# Designing a nanobody against a Leptospira YokE-like PH domain protein

The target is a YokE-like PH domain-containing protein from Leptospira, possibly a single domain of it: MNHSIEESARKRIEREAKSLIKYGYGTVCSEKENELGLCLFHYKQKDKSLYLRTRGLEWGSEKVFFKEIEKVGFASLKEITLLGAKAARKEMDIELSMQNGNRIKLTFPFPVFSILATLLHQLAELSKSSPENHK

The starting binder is a nanobody (VHH) of 120 residues: QVQLVESGGGLVQAGGSLRLSCAASGSDIIIIAGGWYRQAPGKQREVVATSDVFGEKNYADSVKGRFTISRDNDKNTVDLQMNNLKPEDTADYYCRAKILGPNGYGQDYWGQGTQVTVSS

Predicted starting complex, target first:
């Protein structure tokens, strides 16, 4: 376990969570630590919950380690571009392409989507860093 | 390649108005937050106006009531309307924007700048 990577992830998540919570999007997480780490942020989107933890996330019943994310994508960036500022009022999809080939779709209103898309990309890249790549 | 391109700078008399516009070049990208900064010769770059991802706007005290930051829905731009311009507003103006797209996951980009000169 690389605690330096996990501490960096914690700081980034706490910073973004503070901003989201300030504007009424979610709460500080009170759930007990699990295999995905300390729970830092909870956001309920309709009938599903997002839990952001130090090593991964939960979305409904899905459990996802950041290190297992191959790519963070967006459903239909062409649609976002065409909509312009009106996209800020619609729900947008984040698509996680997993290293095992699975795809997981998370859906959020625009401000939450914008922050989480950025954050999840950063966390996936951070978690894929290897000391062996620096030899 | 994502580039931010500023336009609308120039020479104007004191008391006049200018509108600066900042557009992101590239396909399948969106500006999700933005701001305008300025730098006068021999001075440090300072924030003029920002609009965050939640749409909250902030202004330097020196420009409140005279400058307005906005987003253009049709052009994917961040604009700065500058009214009642003063000689002390003379500076290079820089756009900074946070962008989502194929090669930009919420990273901040800077424009090259546009010169504003306010004559007395």
């Amino acid at each position: 376990m690389n605690h330096s990577i996990e501490e960096s992830a914690r700081k980034r998540i706490e910073r973004e969570a503070k901003s989201l919570i300030k504007y009424g999007y979610g709460t500080v997480c009170s759930e007990k630590e699990n295999e995905l780490g300390l729970c830092l942020f909870h956001y309920k989107q309709k009938d599903k919950s997002l839990y952001l933890r130090t090593r991964g996330l939960e979305w409904g019943s899905e459990k996802v380690f950041f290190k297992e994310i191959e790519k963070v994508g967006f459903a239909s960036l062409k649609e976002i571009t065409l909509l312009g500022a009106k996209a800020a009022r619609k729900e947008m999809d984040i698509e996680l392409s997993m290293q095992n080939g699975n795809r997981i779709k998370l859906t959020f209103p625009f401000p939450v989507f914008s922050i989480l898309a950025t954050l999840l990309h950063q966390l996936a890249e951070l978690s894929k860093s290897s000391p062996e790549n620096h030899k | 390649q994502v580039q931010l391109v500023e336009s609308g700078g120039g020479l104007v008399q004191a008391g006049g108005s200018l509108r600066l516009s900042c557009a992101a070049s590239g396909s399948d990208i969106i500006i999700i937050a933005g701001g305008w900064y300025r730098q006068a010769p021999g001075k440090q770059r300072e924030v003029v106006a920002t609009s965050d991802v939640f749409g909250e706007k902030n202004y330097a005290d020196s420009v409140k009531g005279r400058f307005t930051i906005s987003r253009d829905n049709d052009k994917n731009t961040v604009d700065l309307q500058m009214n009642n311009l003063k000689p002390e507003d003379t500076a290079d103006y820089y756009c900074r924007a946070k962008i989502l797209g194929p090669n930009g996951y919420g990273q901040d980009y800077w424009g090259q700048g546009t010169q504003v000169t306010v004559s007395s």

The site is a largely helical surface of the target. The nanobody's CDR2 loop meets the target's Ser19, Leu20, Tyr23, Tyr25, Pro111 and Ile115. CDR1 rests against the target's Phe110 and Ser114, while CDR3 reaches its Val72, Phe74, Phe113, Ser114 and His121. Residues are numbered sequentially along each chain, without an antibody numbering scheme.

All structures and binding effects here are computed, not measured. In each round, a script makes one or more swaps in the baseline, the best nanobody so far, and the result is compared with that baseline.

Round 1. D52E is predicted to bind worse. The binder's Asp52, in CDR2, only grazes the target's Tyr23. Glutamate keeps the charge and adds a carbon, which may be awkward in this space, but the variant has no reliable placement on the target in which to check. The starting design remains the baseline.

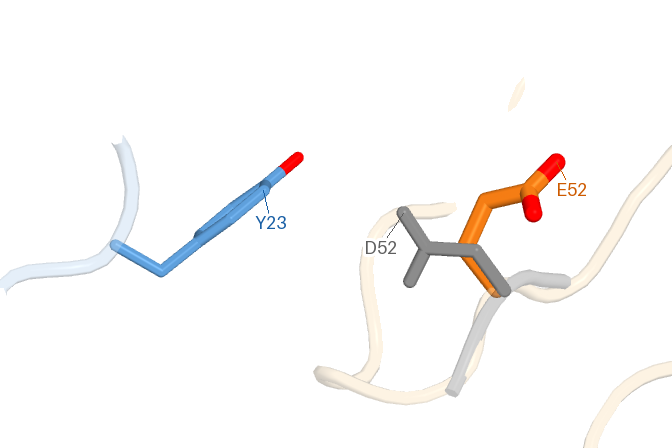
D52E near the target's Tyr23, with the old side chain in gray, the new one in orange and target residues in blue. Throughout, dashed lines are the polar contacts of just the one model drawn; some don't hold up in repeat predictions, and the text doesn't count them.

Round 2. G106H, in CDR3, is also predicted to bind worse and is dropped. The binder's Gly106 just brushes the target's Thr118, and with histidine there the binding arrangement becomes uncertain. A ring could crowd the surface, or the loop could need glycine's flexibility.

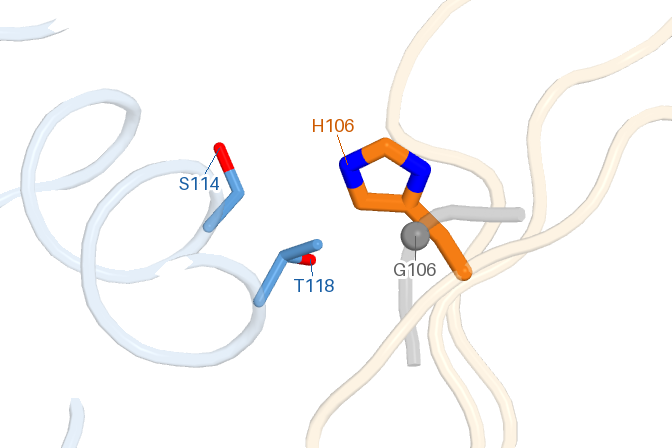
G106H with the target's Ser114 and Thr118.

Round 3. With E56W, predicted binding is worse, so the glutamate stays. The binder's Glu56, in CDR2, hydrogen bonds to the target's Tyr23. Tryptophan replaces that acceptor with a bulky, uncharged ring, a plausible reason why no convincing complex emerges.

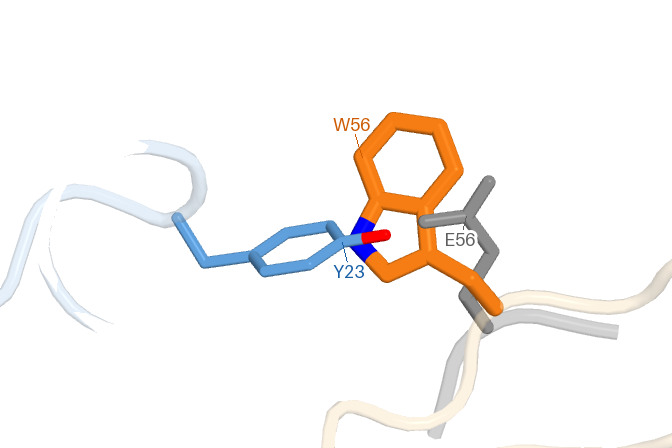
E56W beside the target's Tyr23.

Round 4. D28Y+I29A+V53S+Y105F is predicted to bind worse and is set aside. In the baseline's CDR1, Asp28 skims the target's Leu77 and Lys78, while Ile29 has no lasting contact. The binder's Val53 leans on the target's Ile115, and its Tyr105 hydrogen bonds to the backbone of the target's Val72. The swaps remove a small hydrophobic side chain at 53 and the hydroxyl at 105, but the variant cannot be placed reliably and no one swap can be blamed.

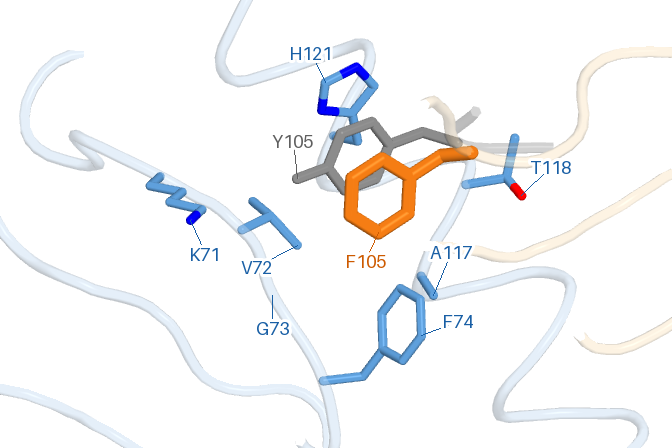
Y105F among the target's Val72, Phe74, Ala117, Thr118 and His121.

Round 5. The prediction for I29Y+I30Y+L100V+Y105F is worse binding, and the baseline is unchanged. The binder's Ile30 normally sits against the target's Phe110, and its Leu100 against the target's Phe74, Phe113 and Ser114. Large rings in CDR1 or a shorter side chain at 100 could spoil those fits. Without a trustworthy model of the complex, the causes cannot be separated.

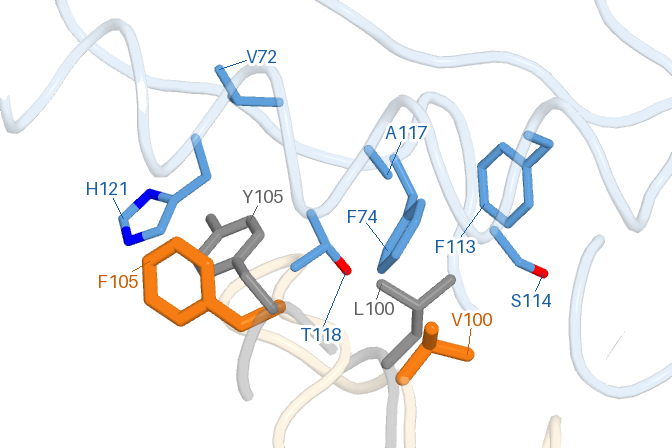
Y105F and L100V with the target's Val72, Phe74, Phe113, Ser114 and His121.

Round 6. V53F+F54M+N58K+Y105F is predicted to bind better and becomes the baseline. The binder's Val53 reached only the target's Ile115, but Phe53 spreads across Ser19, Leu20, Tyr23, Pro111 and Ile115. It takes over much of the patch that the binder's Phe54 covered, while the flexible Met54 keeps the target's Tyr23, Tyr25 and Pro111. In CDR3, Phe105 gives up tyrosine's hydrogen bond and nestles against the target's Val72, Phe74, Ala117, Thr118 and His121. Lys58 replaces an asparagine with no steady contact and lands near the target's Lys22, a like-charge pairing that is unlikely to help.

The nanobody also shifts. Its Asp28 gains a hydrogen bond to the target's Ser76 and its Asp52 one to the target's Tyr23, while its Ile32 leaves the target's Phe110. The new CDR2 arrangement is an appealing explanation, but this round can credit only the whole set.

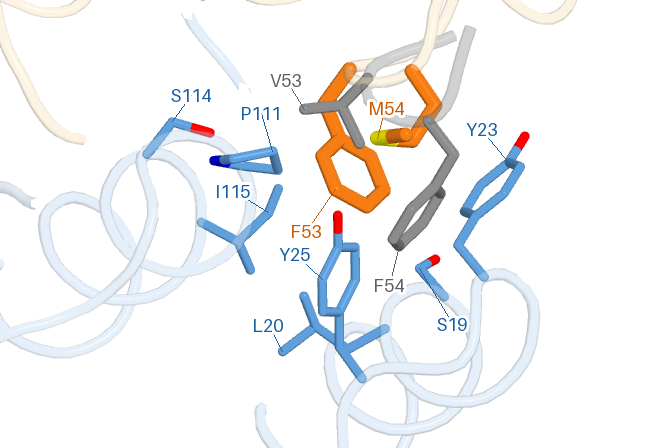
F54M and V53F with the target's Ser19, Leu20, Tyr23, Tyr25, Pro111 and Ile115.

Round 7. F53V+E56G+K98R+F105L is predicted to bind far worse and is discarded. It shrinks the binder's two new phenylalanines and removes Glu56, which now forms a salt bridge with the target's Lys22 as well as bonding to Tyr23. The binder's Lys98 has no steady contact to lose. Stripping several interactions at once probably explains why the variant finds no dependable position.

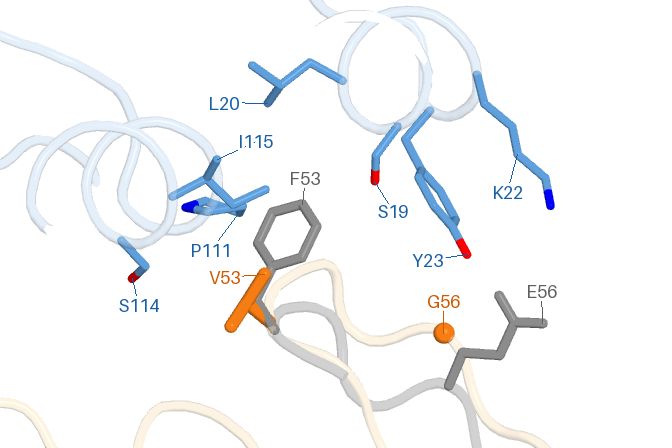
F53V and E56G near the target's Ser19, Leu20, Lys22, Tyr23 and Ile115.

Round 8. L100K is predicted to bind far worse, so leucine stays. The binder's Leu100 lies among the target's Phe74, Leu77, Phe113 and Ser114, and the lysine variant yields no credible complex. A charged amine would have to shed water to enter this mostly oily patch, which likely costs too much.

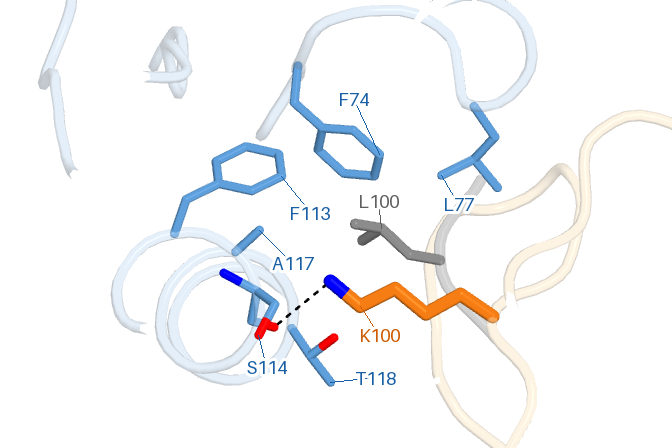
L100K with the target's Phe74, Leu77, Phe113 and Ser114.

Round 9. G104V, in CDR3, is predicted to bind better and is carried into the baseline. The binder's Gly104 has no steady contact, and valine only brushes the target's Phe74. More happens elsewhere: the binder's Pro102 now rests on the target's Phe74, its Ile30 on Leu77 and its Asp28 on Lys78, though its Phe105 loses Ala117. The benefit seems indirect, perhaps because valine restricts the loop to a shape that suits the site.

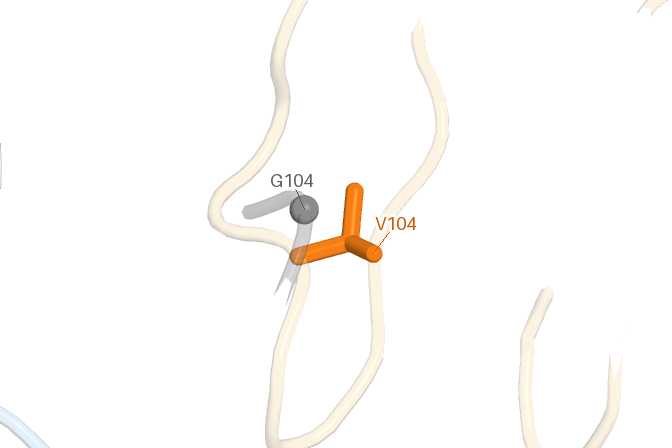
G104V, with no target residue close enough to be drawn.

Round 10. For I32H+F53K+E56L+P102V, predicted binding is far worse, and none of the swaps is kept. They alter the binder's contacts with the target's Ser114 (from Ile32) and Phe74 (from Pro102). They also put a charge where Phe53 covers a hydrophobic patch and take one away where Glu56 meets the target's Lys22. That mismatch looks costly, though the variant's placement is too uncertain to confirm it.

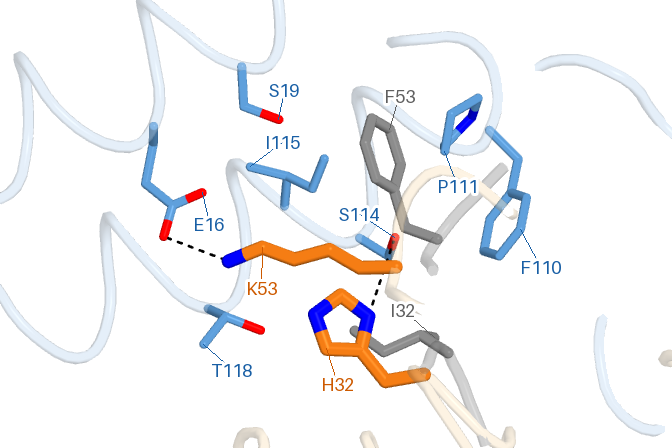
F53K and I32H near the target's Glu16, Ser19, Phe110, Ser114 and Ile115.

Round 11. F53I is predicted to bind far worse, and phenylalanine stays. The binder's Ile53 holds only the target's Ile115, giving up Ser19, Leu20, Tyr23 and Pro111. Its neighbors suffer too: Asp52 loses its close fit against the target's Tyr23, and Met54 leaves the target's Gly84. A new hydrogen bond from the binder's framework Asn73 to the backbone of that glycine does not compensate. This single swap suggests that being hydrophobic is not enough at 53, and that the ring's reach matters.

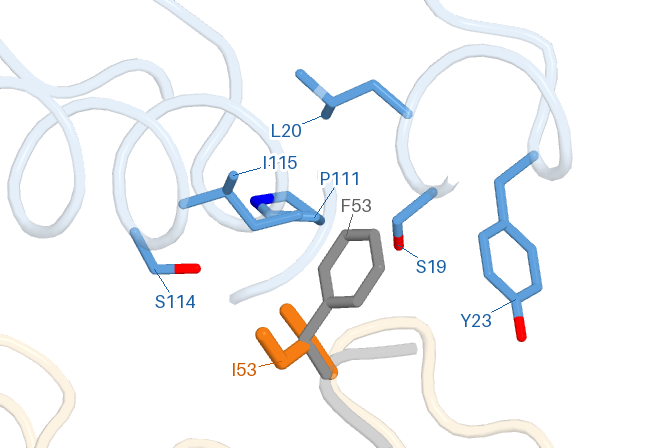
F53I with the target's Ser19, Leu20, Tyr23, Pro111 and Ile115.

Round 12. F53V+M54F+V104I+F105P is predicted to bind far worse and is not kept. It restores the starting pair in CDR2, with Val53 on the target's Ser114 and Ile115, and Phe54 over Leu20, Tyr23, Tyr25, Pro111 and Ile115. In CDR3, Ile104 makes no lasting contact. Pro105 keeps the target's His121 and gains a backbone hydrogen bond to Thr118, but loses Val72 and Phe74. The nanobody shifts, and its Asp28 and Asp52 lose hydrogen bonds to the target's Lys78 backbone and Tyr23, respectively. The damage may come from several places.

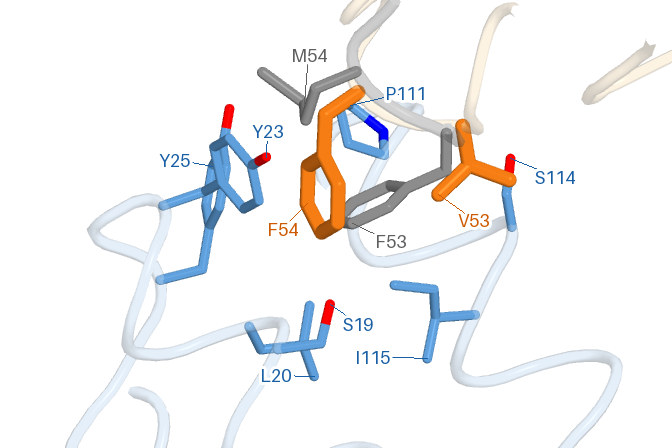
M54F and F53V with the target's Leu20, Tyr23, Tyr25, Pro111, Ser114 and Ile115.

Round 13. G101M gives far worse predicted binding, so glycine remains at this CDR3 position. Either residue only skims the target's Phe74 and Leu77. Elsewhere, the binder's Met54, Arg71 and Asn73 lose the target's Gly84, Leu83 and Thr81, respectively, while its Asp28 gains Leu77 and its Phe105 regains Ala117. These contacts do not clearly explain so large a drop. The loop may rely on backbone angles that glycine adopts most easily.

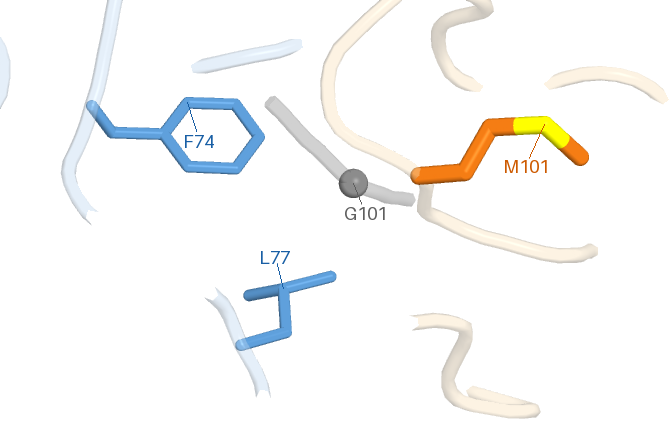
G101M beside the target's Phe74 and Leu77.

Round 14. M54L is predicted to bind far worse and is dropped. Like methionine, the binder's Leu54 touches the target's Tyr23, Tyr25 and Pro111, but it misses Gly84. The binder's Asp28, Ile30 and Arg71 also lose their packing against the target's Lys78, Leu77 and Leu83. Methionine's longer, unbranched chain may let the nanobody settle against that whole loop of the target.

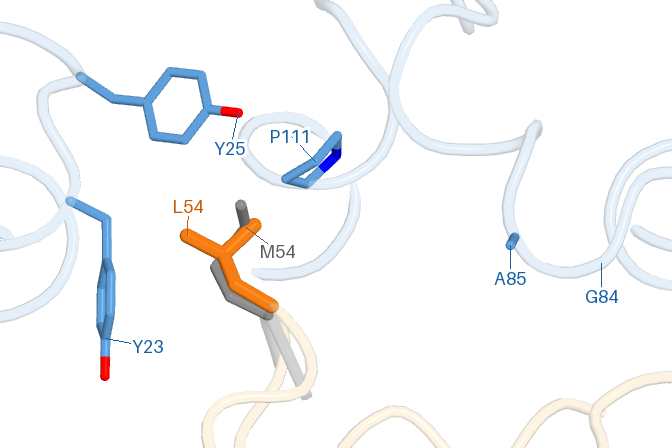
M54L with the target's Tyr23, Tyr25, Gly84, Ala85 and Pro111.

Round 15. D52E, tried on the current baseline, is predicted to bind far worse, and aspartate stays. The binder's Asp52 now both hydrogen bonds to and rests against the target's Tyr23, whereas Glu52 holds no steady contact. Nearby, the binder's Phe53 loses the target's Ser19 and its Met54 loses Gly84. Together with round 1, this suggests that side-chain length matters here, since the charge is the same.

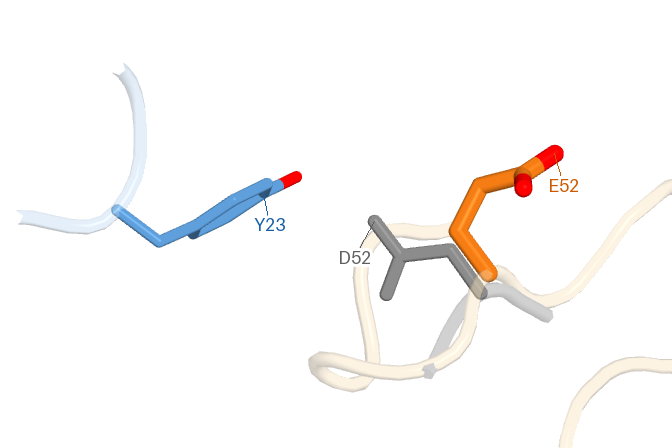
D52E next to the target's Tyr23.

Round 16. I30V+L100W+P102F+G106R is predicted to bind far worse, leaving the baseline as it is. The binder's Ile30, which spans the target's Leu77 and Phe110, gets shorter. CDR3 gains bulk at Leu100 and Pro102, both against the target's Phe74, and at Gly106, near the target's Thr118. Crowding is plausible, but the variant has no well-defined binding arrangement and no swap is isolated.

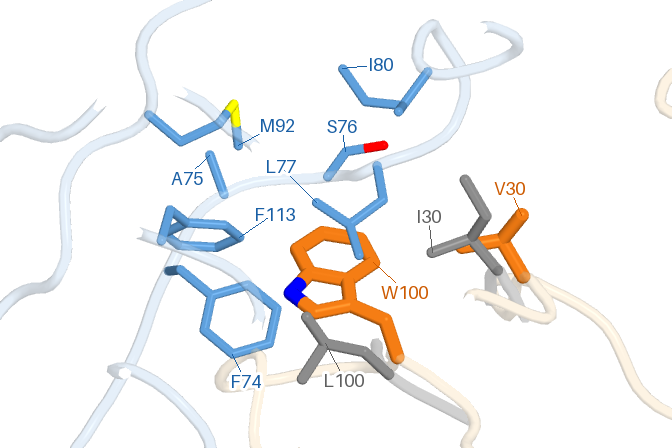
L100W and I30V, with the variant laid onto the earlier design's pose, near the target's Phe74, Leu77, Ile80 and Phe113.

Round 17. With F53I+K58N+L100I+G101R, binding is predicted to be far worse, and the set is discarded. Removing the binder's Lys58 should ease repulsion from the target's Lys22, yet no reliable complex forms. F53I was already costly alone, and the other swaps reshape the binder's Leu100 and replace its Gly101, both near the target's Phe74 and Leu77. Any benefit at 58 could be hidden.

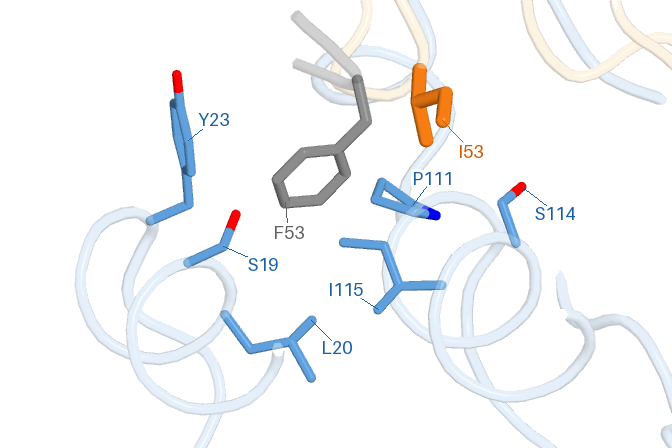
F53I among the target's Ser19, Leu20, Tyr23, Pro111 and Ile115.

Round 18. D28M+E56W+V104W+F105W is predicted to bind far worse and is not adopted. The binder's Asp28 hydrogen bonds to the target's Ser76 and the backbone of Leu77 and Lys78, while its Glu56 engages the target's Lys22 and Tyr23. Both acids go, and tryptophans arrive at 104 and 105, near the target's Phe74. Lost polar bonds and added bulk could each explain why the variant cannot be placed with confidence.

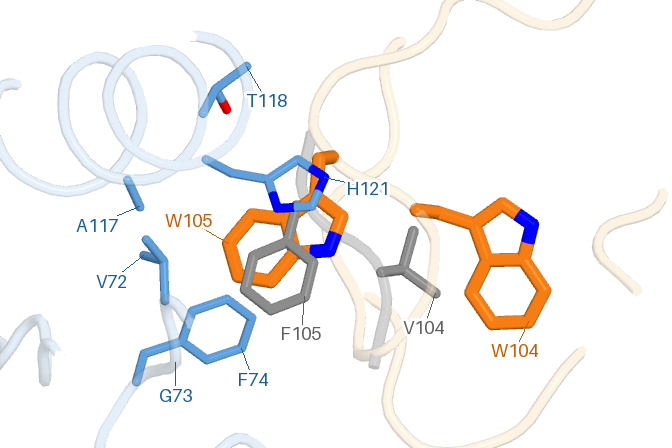
F105W and V104W with the target's Val72, Phe74, Thr118 and His121.

The best design overall is the baseline from round 9, carrying V53F+F54M+N58K+G104V+Y105F: QVQLVESGGGLVQAGGSLRLSCAASGSDIIIIAGGWYRQAPGKQREVVATSDFMGEKKYADSVKGRFTISRDNDKNTVDLQMNNLKPEDTADYYCRAKILGPNVFGQDYWGQGTQVTVSS

It is predicted to bind far better than the starting nanobody, with moderate confidence in the modelled interface.

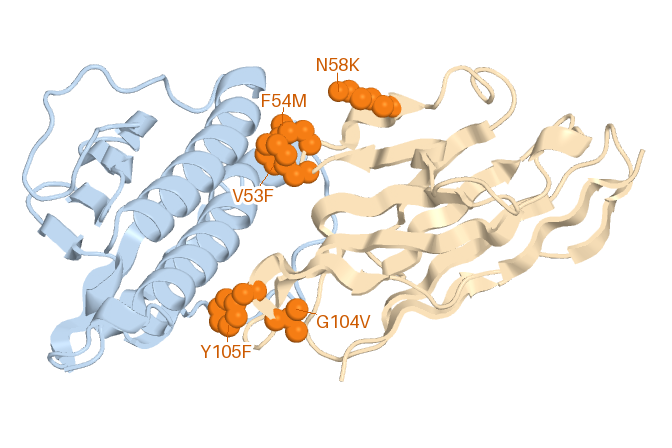
The final complex, with the target in pale blue, the binder in pale orange and side chains that differ from the start as orange spheres.

So what does this target want? In CDR2, the predictions favor a broad aromatic ring at 53, covering the target's Leu20, Tyr23, Pro111 and Ile115, beside a flexible methionine at 54. They favor acids on either side: a short Asp52 for the target's Tyr23, and Glu56 for its Lys22 and Tyr23. The binder's Lys58 comes with an improved set of swaps but has no demonstrated value of its own.

In CDR3, the predictions favor hydrophobic side chains around the target's Phe74, with leucine at 100 and valine at 104, and glycines at 101 and 106. The binder's Pro102 and Phe105 complete that patch, although neither is tested alone. The same caveat applies to CDR1, where Asp28 bonds to the target's Ser76 to Lys78 loop and isoleucines at 30 and 32 add packing, and to the framework's Arg71, Asn73 and Asp74, which rest on the target's Thr81 or Leu83.

The predictions argue against a charge at 100, a smaller side chain at 53, leucine at 54, a longer acid at 52 and tryptophan in place of Glu56. They also discourage filling the glycine positions at 101 and 106 with large side chains, even though those positions hardly touch the target.